# Redesigning a nanobody against a TPR repeat-containing protein

The target is a TPR repeat-containing protein from Nitratireductor pacificus.

Target sequence: MMHEELKPTEQAAFDRANRGIELGVDAKHAQSLEEWRAATEIVGSGDVREDLAQWVKSGYGAALYDTGAYAEAIEIALETLQWSEAQRSVLSLLTVARSQLALGYTDAAKPYLQKIHERIGADIYEQFEDDKHATIRSAL

Starting nanobody, numbered sequentially rather than by an antibody scheme: QVQLVESGGALVQPGGSLRLSCAASGFTFVFLYMRWYRQAPGKEREWVAGMILDIDFKSYEDSVKGRFTISRDDARNTVYLQMNSLKPEDTAVYYCNVLSKKEYWGQGTQVTVSS

The two are predicted to dock like this:
């Protein structure tokens, strides 16, 4: 097997992000957020692939959402939306939409919900709690 | 519903090769990060390899680096793990996993490396 050699900074950022994922799966959201924050600091210092930096930041936004830091989650996720459109990723869109709905900003969430639906269709419903489904249907 | 189905596990001699498949079925879903884990009897489940689907970024646990290769076939909604130079220490149930809003796991496929 041959694949590109990772820089030490890239490996370090990925290792922290991977620990963040594991902690998030275990619902240890505060600990997960700290790992994602550390990963984000590493990629923010430079000397990493830009696509990895964007991916890490998108995960950090999702981790902020998981802790209830909705305004901050929106801020971070918006920073990665331009890259997300180029990569067909929906994570940043989901973070914005989920956080806006949690804050009661249903009208603001509508264009993001529509874009998510364009990309993943009916699978959007699996990405939100059941009590948001009527709102999503109305927005689409 | 999203379902992940692993296949390709078998009994193989040390030094042999296997290719595992992880096929997604059911509804179309967005892959963000696809991973392979393994669990040997009496041990904790451990991460083996991961592939960030949005970028060409692959990472491997040190003990498999150079021997295992993760890849994908988007037309078939399938991720692969090519396992070369297999060792008895690689004996485990191998699981594929995807993270979306929640985590999805396959049922696992048994790999046994024995003389």
């Amino acid at each position: 097997m041959m694949h590109e050699e990772l820089k030490p900074t890239e490996q370090a950022a990925f290792d922290r992000a991977n620990r963040g994922i594991e902690l998030g799966v275990d619902a240890k959201h505060a600990q997960s957020l700290e790992e994602w924050r550390a990963a984000t600091e590493i990629v923010g210092s430079g000397d990493v692939r830009e696509d990895l930096a964007q991916w890490v930041k998108s995960g950090y936004g999702a981790a902020l959402y998981d802790t209830g830091a909705y305004a901050e989650a929106i801020e971070i996720a918006l920073e990665t939306l331009q890259w997300s459109e180029a990569q067909r990723s929906v994570l940043s869109l989901l973070t914005v939409a989920r956080s806006q709905l949690a804050l009661g900003y249903t009208d603001a969430a509508k264009p993001y919900l529509q874009k998510i639906h364009e990309r993943i269709g009916a699978d959007i419903y699996e990405q939100f709690e059941d009590d948001k489904h009527a709102t999503i249907r109305s927005a689409l | 519903q999203v379902q992940l189905v692993e296949s390709g596990g078998a009994l193989v001699q040390p030094g042999g090769s296997l290719r595992l498949s992880c096929a997604a079925s059911g509804f179309t879903f967005v892959f963000l990060y696809m991973r392979w884990y393994r669990q040997a009897p009496g041990k904790e489940r451990e991460w083996v390899a991961g592939m960030i689907l949005d970028i060409d970024f692959k990472s491997y646990e040190d003990s498999v680096k150079g021997r295992f290769t993760i890849s994908r076939d988007d037309a078939r909604n399938t991720v692969y793990l090519q396992m070369n130079s297999l060792k008895p220490e690689d004996t485990a149930v191998y699981y594929c996993n995807v993270l979306s809003k929640k985590e999805y796991w396959g049922q696992g496929t048994q790999v046994t490396v024995s003389s």

Every structure and every effect described here is computed, not measured.

## Variant 1: positions 35 and 55

With glutamine in place of the binder's Arg35 and phenylalanine in place of Ile55, predicted affinity falls below that of the parent sequence, meaning the best design so far. Arg35 in CDR1 forms a salt bridge with target Glu22, which neutral glutamine cannot do. Ile55 in CDR2 nestles against target Asp51, Leu52 and Trp83, where a ring may fit poorly. The variant has no reliable modelled pose, so both explanations are inferences.

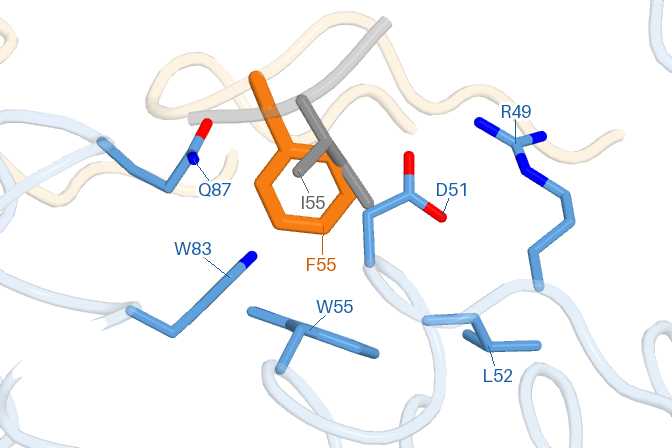
Phenylalanine in place of Ile55 near target Asp51, Leu52 and Trp83, with the old side chain gray, the new one orange and target residues blue. These views use one predicted model apiece and draw its polar contacts as dashes; a bond that most other predictions lack is treated as absent in the text.

## Variant 2: positions 30 and 33

Carrying serine in place of Val30 and histidine in place of Tyr33, the binder is predicted to interact more weakly than the parent sequence. In CDR1, Val30 touches target Val90, while Tyr33 lies against target Phe14 and Ile21 and hydrogen-bonds to Asn18. Both mutations give up nonpolar surface, a possible cause, though the new contacts are uncertain.

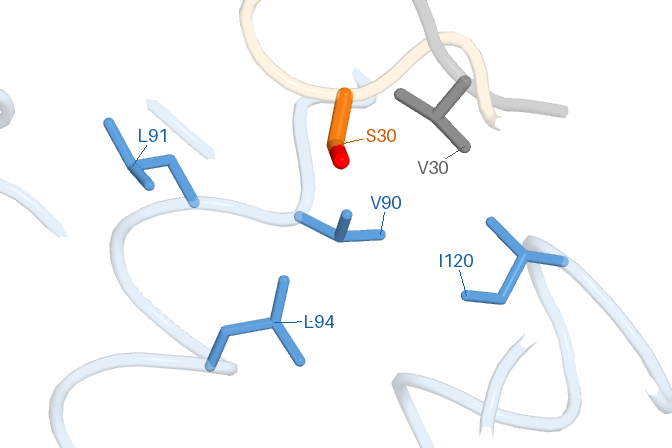
Serine in place of Val30, near target Val90 and Leu94.

## Variant 3: positions 52, 55 and 57

If we introduce tyrosine in place of Ile52, phenylalanine in place of Ile55 and methionine in place of Phe57, we see looser predicted binding. The original CDR2 residues cover a largely hydrophobic target patch that includes Leu6, Phe14, Leu52, Trp55 and Trp83. Reshaping them together may spoil the fit, but no dependable pose emerges to show how.

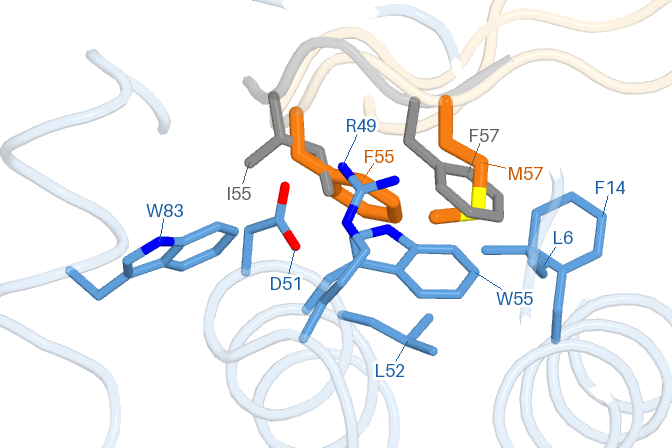
Phenylalanine in place of Ile55 and methionine in place of Phe57, near target Phe14, Leu52 and Trp83.

## Variant 4: positions 32, 52 and 101

With serine in place of Leu32, tyrosine in place of Ile52 and serine in place of Lys101, computed affinity is compromised. Leu32 only grazes target Ser89, Ile52 rests on target Phe14 and Trp55, and Lys101 in CDR3 forms a salt bridge with target Glu129. The variant cannot be placed confidently, leaving the cause unresolved.

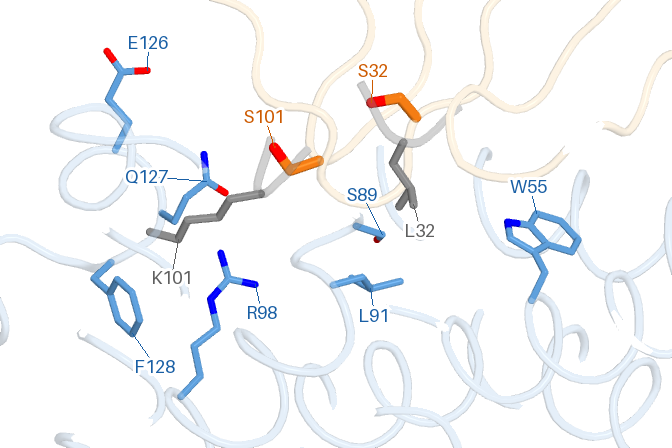
Serines in place of Lys101 and Leu32, with target Ser89, Gln127 and Phe128.

## Variant 5: positions 27 and 100

Carrying lysine in place of Phe27 and threonine in place of Ser100, the binder forms a predicted interaction that roughly matches that of the parent sequence. Lys27 settles against the target's acidic Asp123, which phenylalanine only brushes, while Thr100 loses serine's hydrogen bond to target Gln127. Gain and loss may cancel, and neither mutation is kept.

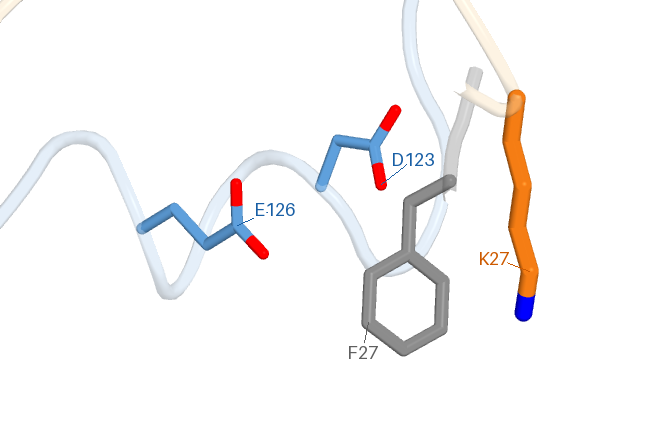
Lysine in place of Phe27, near target Asp123 and Glu126.

## Variant 6: positions 33, 55 and 104

If we put arginine in place of both Tyr33 and Ile55, and threonine in place of Tyr104, modelled binding loosens. Tyr104 hardly reaches target Glu126, but Tyr33 and Ile55 both cover hydrophobic target side chains. Burying charge there is usually costly, a plausible explanation in the absence of a trustworthy pose.

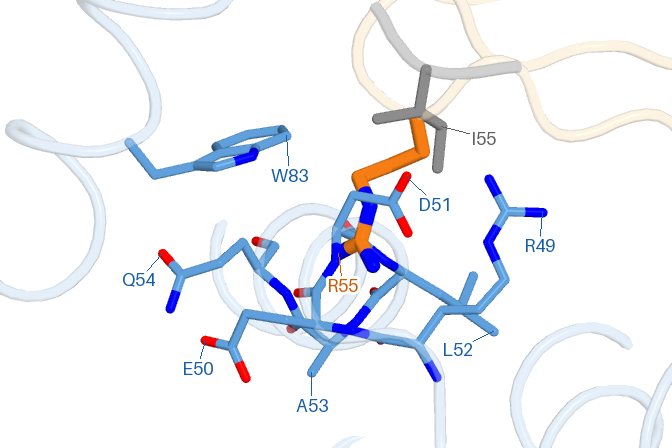
Arginine in place of Ile55, laid onto the parent's pose near target Asp51, Leu52 and Trp83.

## Variant 7: positions 27 and 55

For asparagine in place of Phe27 and lysine in place of Ile55, predicted affinity is reduced. Phe27 makes little contact, so suspicion falls on position 55, although the new pose is uncertain. Even with target Asp51 nearby, lysine probably cannot replace isoleucine's packing against target Leu52 and Trp83.

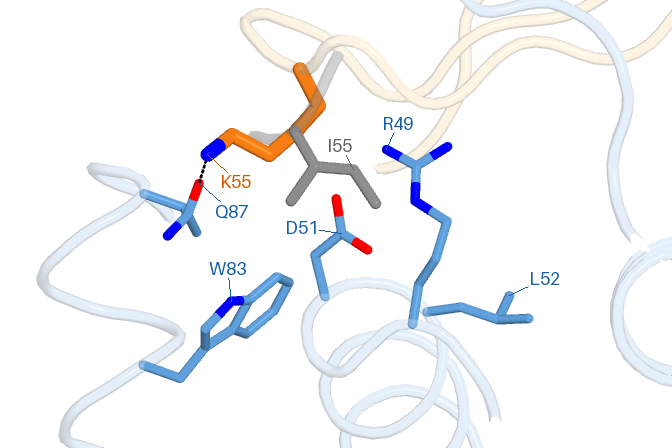
Lysine in place of Ile55, near target Asp51, Leu52 and Trp83.

## Variant 8: positions 57 and 59

Carrying lysine in place of Phe57 and arginine in place of Ser59, the binder is expected to hold the target more weakly. Both original residues touch target Phe14, and Phe57 also meets target Leu6, Arg49 and Leu52. No clear pose results, but positive charges seem ill suited to a greasy surface bordered by an arginine.

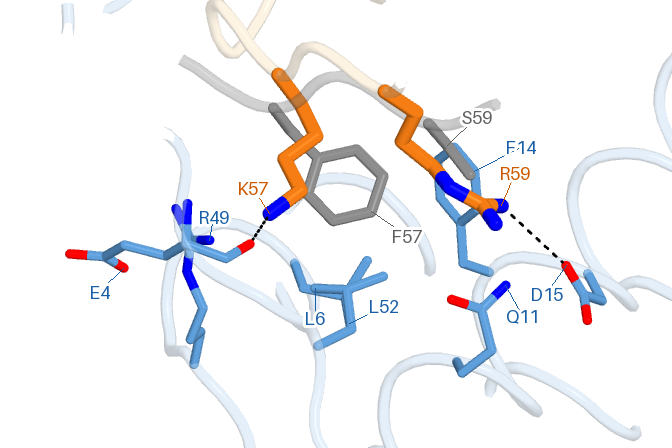
Lysine in place of Phe57 and arginine in place of Ser59, near target Leu6, Phe14 and Arg49.

## Variant 9: positions 52 and 56

If we introduce leucine in place of Ile52 and tryptophan in place of Asp56, the prediction is looser binding. Leucine branches differently and may sit less well on target Phe14 and Trp55, while tryptophan swaps a negative charge for bulk near target Arg49. Without a reliable pose, either could be responsible. The starting design remains the parent sequence.

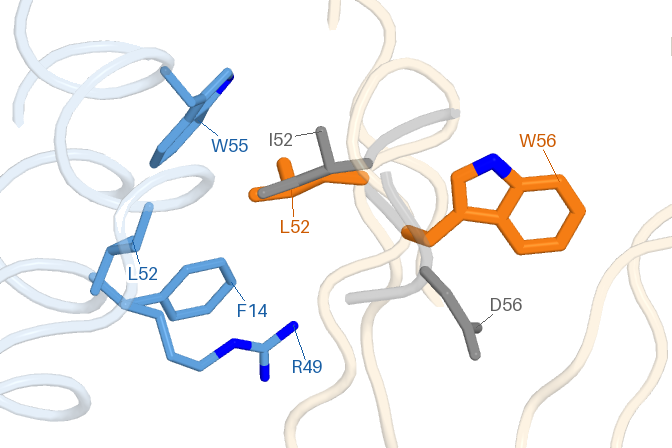
Leucine in place of Ile52 and tryptophan in place of Asp56, near target Phe14, Arg49 and Trp55.

## Variant 10: positions 57 and 101

With methionine in place of Phe57 and serine in place of Lys101, predicted affinity improves. Flexible Met57 keeps the hydrophobic contacts with target Leu6, Phe14 and Leu52 but leaves Arg49. Ser101 trades lysine's packing and its salt bridge to target Glu129 for a hydrogen bond to target Gln127, suggesting that the bridge is dispensable. Each mutation appears in an earlier losing variant, so a group's result need not apply to its members. Both enter the parent sequence.

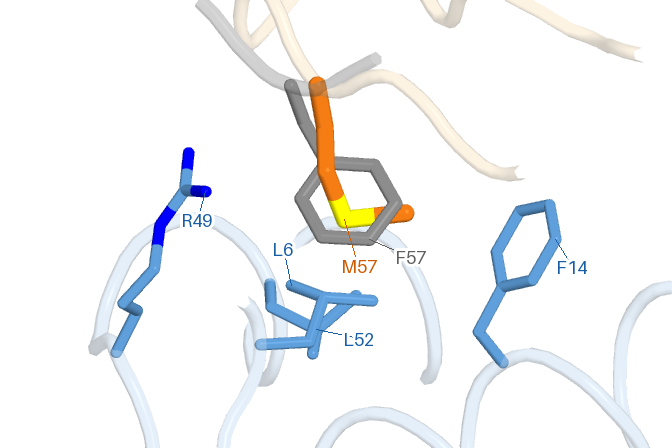
Methionine in place of Phe57, near target Leu6, Phe14, Arg49 and Leu52.

## Variant 11: positions 30, 54 and 57

Carrying serine in place of Val30, glutamate in place of Asp54 and isoleucine in place of Met57, the binder forms a weaker modelled interaction than the new parent sequence. Ser30 loses valine's backbone hydrogen bonds to target Ser89 and Val90, along with its packing. The longer Glu54 gains a hydrogen bond to target Ser89, while Ile57 touches target Arg49 but loses Phe14. The losses apparently outweigh the gains, and the variant is dropped.

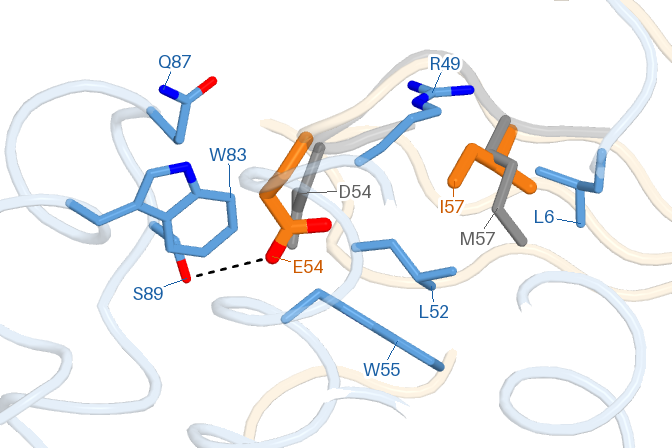
Isoleucine in place of Met57 and glutamate in place of Asp54, with target Leu6, Leu52 and Ser89.

## Variant 12: positions 30, 52 and 54

If we introduce serine in place of Val30, proline in place of Ile52 and glutamate in place of Asp54, we see tighter predicted binding. Ser30 again sheds valine's contacts, and Pro52 stays on target Phe14 and Trp55. Where aspartate only skims the surface, Glu54 lies against target Trp55, Trp83 and Gln87 and hydrogen-bonds to Ser89.

The binder also shifts: Ser59 hydrogen-bonds to target Asn18, Leu99 meets target Val25 and Lys102 forms a salt bridge with target Glu126, while Ile55 loses a backbone hydrogen bond to target Arg49. The contrast with variant 11 points to adding Pro52, retaining Met57, or both. All three mutations are carried forward.

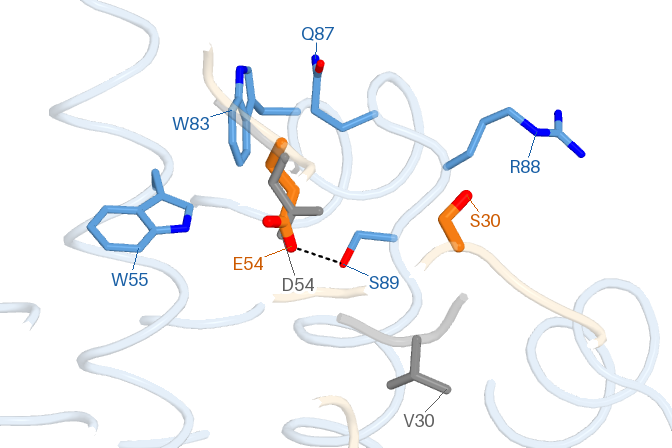
Serine in place of Val30 and glutamate in place of Asp54 near target Trp55, Arg88 and Ser89, with the old binder laid onto the new pose.

## Variant 13: positions 33, 35 and 58

With isoleucine in place of Tyr33, tyrosine in place of Arg35 and aspartate in place of Lys58, predicted affinity drops sharply, and no credible pose remains. Lys58 scarcely touches the target, so the CDR1 mutations are likelier causes. Isoleucine cannot supply Tyr33's hydrogen bond to target Asn18, nor tyrosine Arg35's salt bridge to target Glu22. The parent sequence stands.

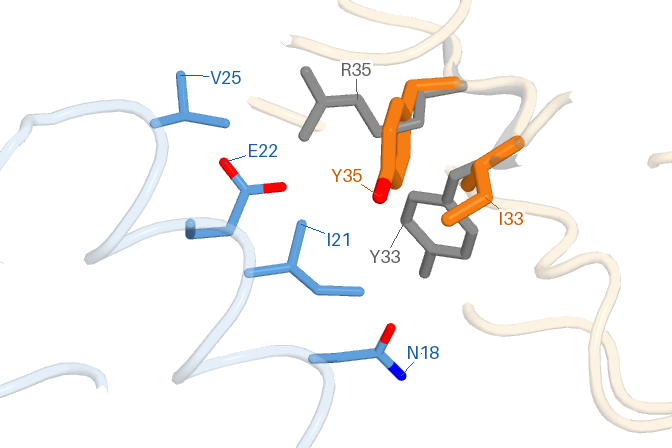
Tyrosine in place of Arg35 and isoleucine in place of Tyr33, laid onto the parent's pose near target Asn18, Ile21 and Glu22.

## Variant 14: positions 54 and 55

Carrying leucine in place of Glu54 and tyrosine in place of Ile55, the binder has a far weaker predicted interaction than the parent sequence. Leucine's side chain cannot hydrogen-bond to target Ser89, and tyrosine may be too bulky beside target Trp55 and Trp83. The pose is too uncertain to confirm either idea, and neither mutation is kept.

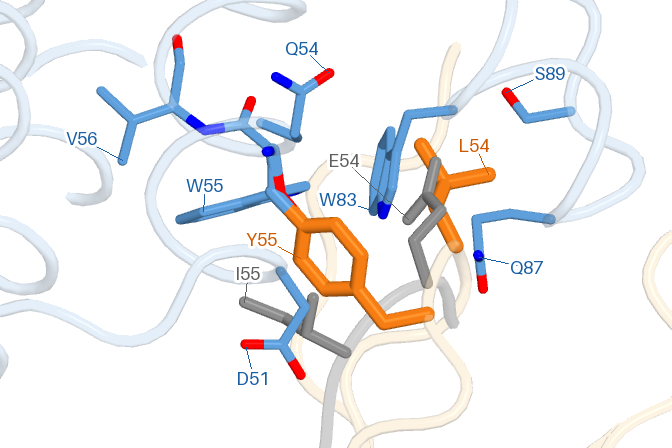
Tyrosine in place of Ile55 and leucine in place of Glu54, near target Trp55, Trp83 and Ser89.

## Variant 15: positions 52 and 103

If we put tyrosine in place of Pro52 and asparagine in place of Glu103, computed binding tightens. Tyr52 keeps proline's contacts with target Phe14 and Trp55, extends to Ile21 and hydrogen-bonds to Asn18, which loses its bonds to the binder's Tyr33 and Ser59. Asn103 hydrogen-bonds to the backbone of target Val25, a residue glutamate only leans on. Elsewhere, Ile55 gains contact with target Phe14 and Met57 leaves target Leu52.

Tyr52 also features in losing variants 3 and 4, so its value may depend on its neighbours, or Asn103 may supply the gain. Both join the parent sequence.

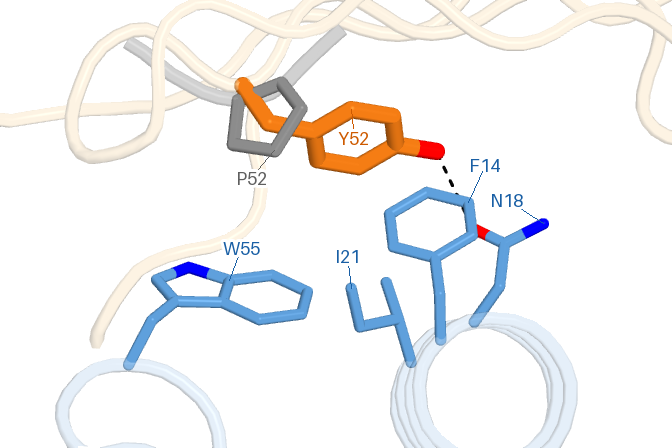
Tyrosine in place of Pro52, near target Phe14, Asn18, Ile21 and Trp55.

## Variant 16: positions 29, 55 and 97

With serine in place of Phe29 and phenylalanine in place of both Ile55 and Asn97, predicted affinity is severely compromised. Position 29 makes little contact either way, and Phe97 gains packing against target Val25. However, Phe55 loses target Trp83 and the backbone hydrogen bond to target Arg49. Asn103 also loses its bond to target Val25, and Val2 its contact with target Glu126. The new rings may disturb a close fit, and the variant is dropped.

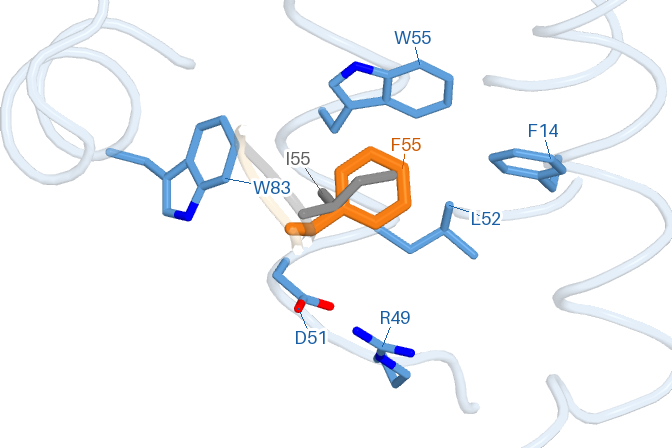
Phenylalanine in place of Ile55, near target Phe14, Arg49, Trp55 and Trp83.

## What this target wants from a binder

The best design is variant 15, predicted to bind far better than the start. It carries Ser30, Tyr52, Glu54, Met57, Ser101 and Asn103.

Final sequence: QVQLVESGGALVQPGGSLRLSCAASGFTFSFLYMRWYRQAPGKEREWVAGMYLEIDMKSYEDSVKGRFTISRDDARNTVYLQMNSLKPEDTAVYYCNVLSSKNYWGQGTQVTVSS

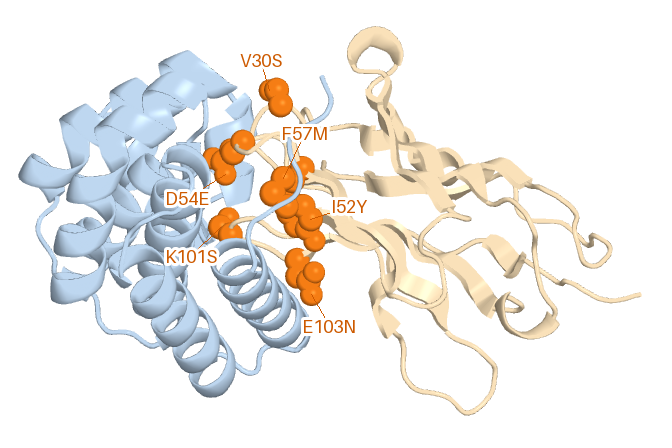
The final complex, with the target pale blue, the binder pale orange and side chains that differ from the start as orange spheres.

The predictions favor a CDR2 shaped to the target's hydrophobic patch around Phe14, Leu52, Trp55 and Trp83. That means a branched aliphatic isoleucine at binder position 55, a flexible nonpolar methionine at 57 and, in this setting, a tyrosine at 52 that both packs and hydrogen-bonds. Glutamate at 54 has the length to lie against the tryptophans and bond to target Ser89.

Around this core, they favor keeping Tyr33 against target Ile21, with positively charged Arg35 and the hydroxyl of framework Tyr37 paired to target Glu22. In CDR3, the favored design uses small, neutral polar residues, Ser101 and Asn103, to hydrogen-bond to target Gln127 and the backbone of Val25.

The predictions disfavor variants that put rings or positive charges at binder position 55, add positive charges at 57 and 59, or replace Tyr33 or Arg35. Because every variant combines mutations, these preferences are inferred from groups. The most consistent is to keep Ile55: every variant that replaces it is predicted to bind more weakly.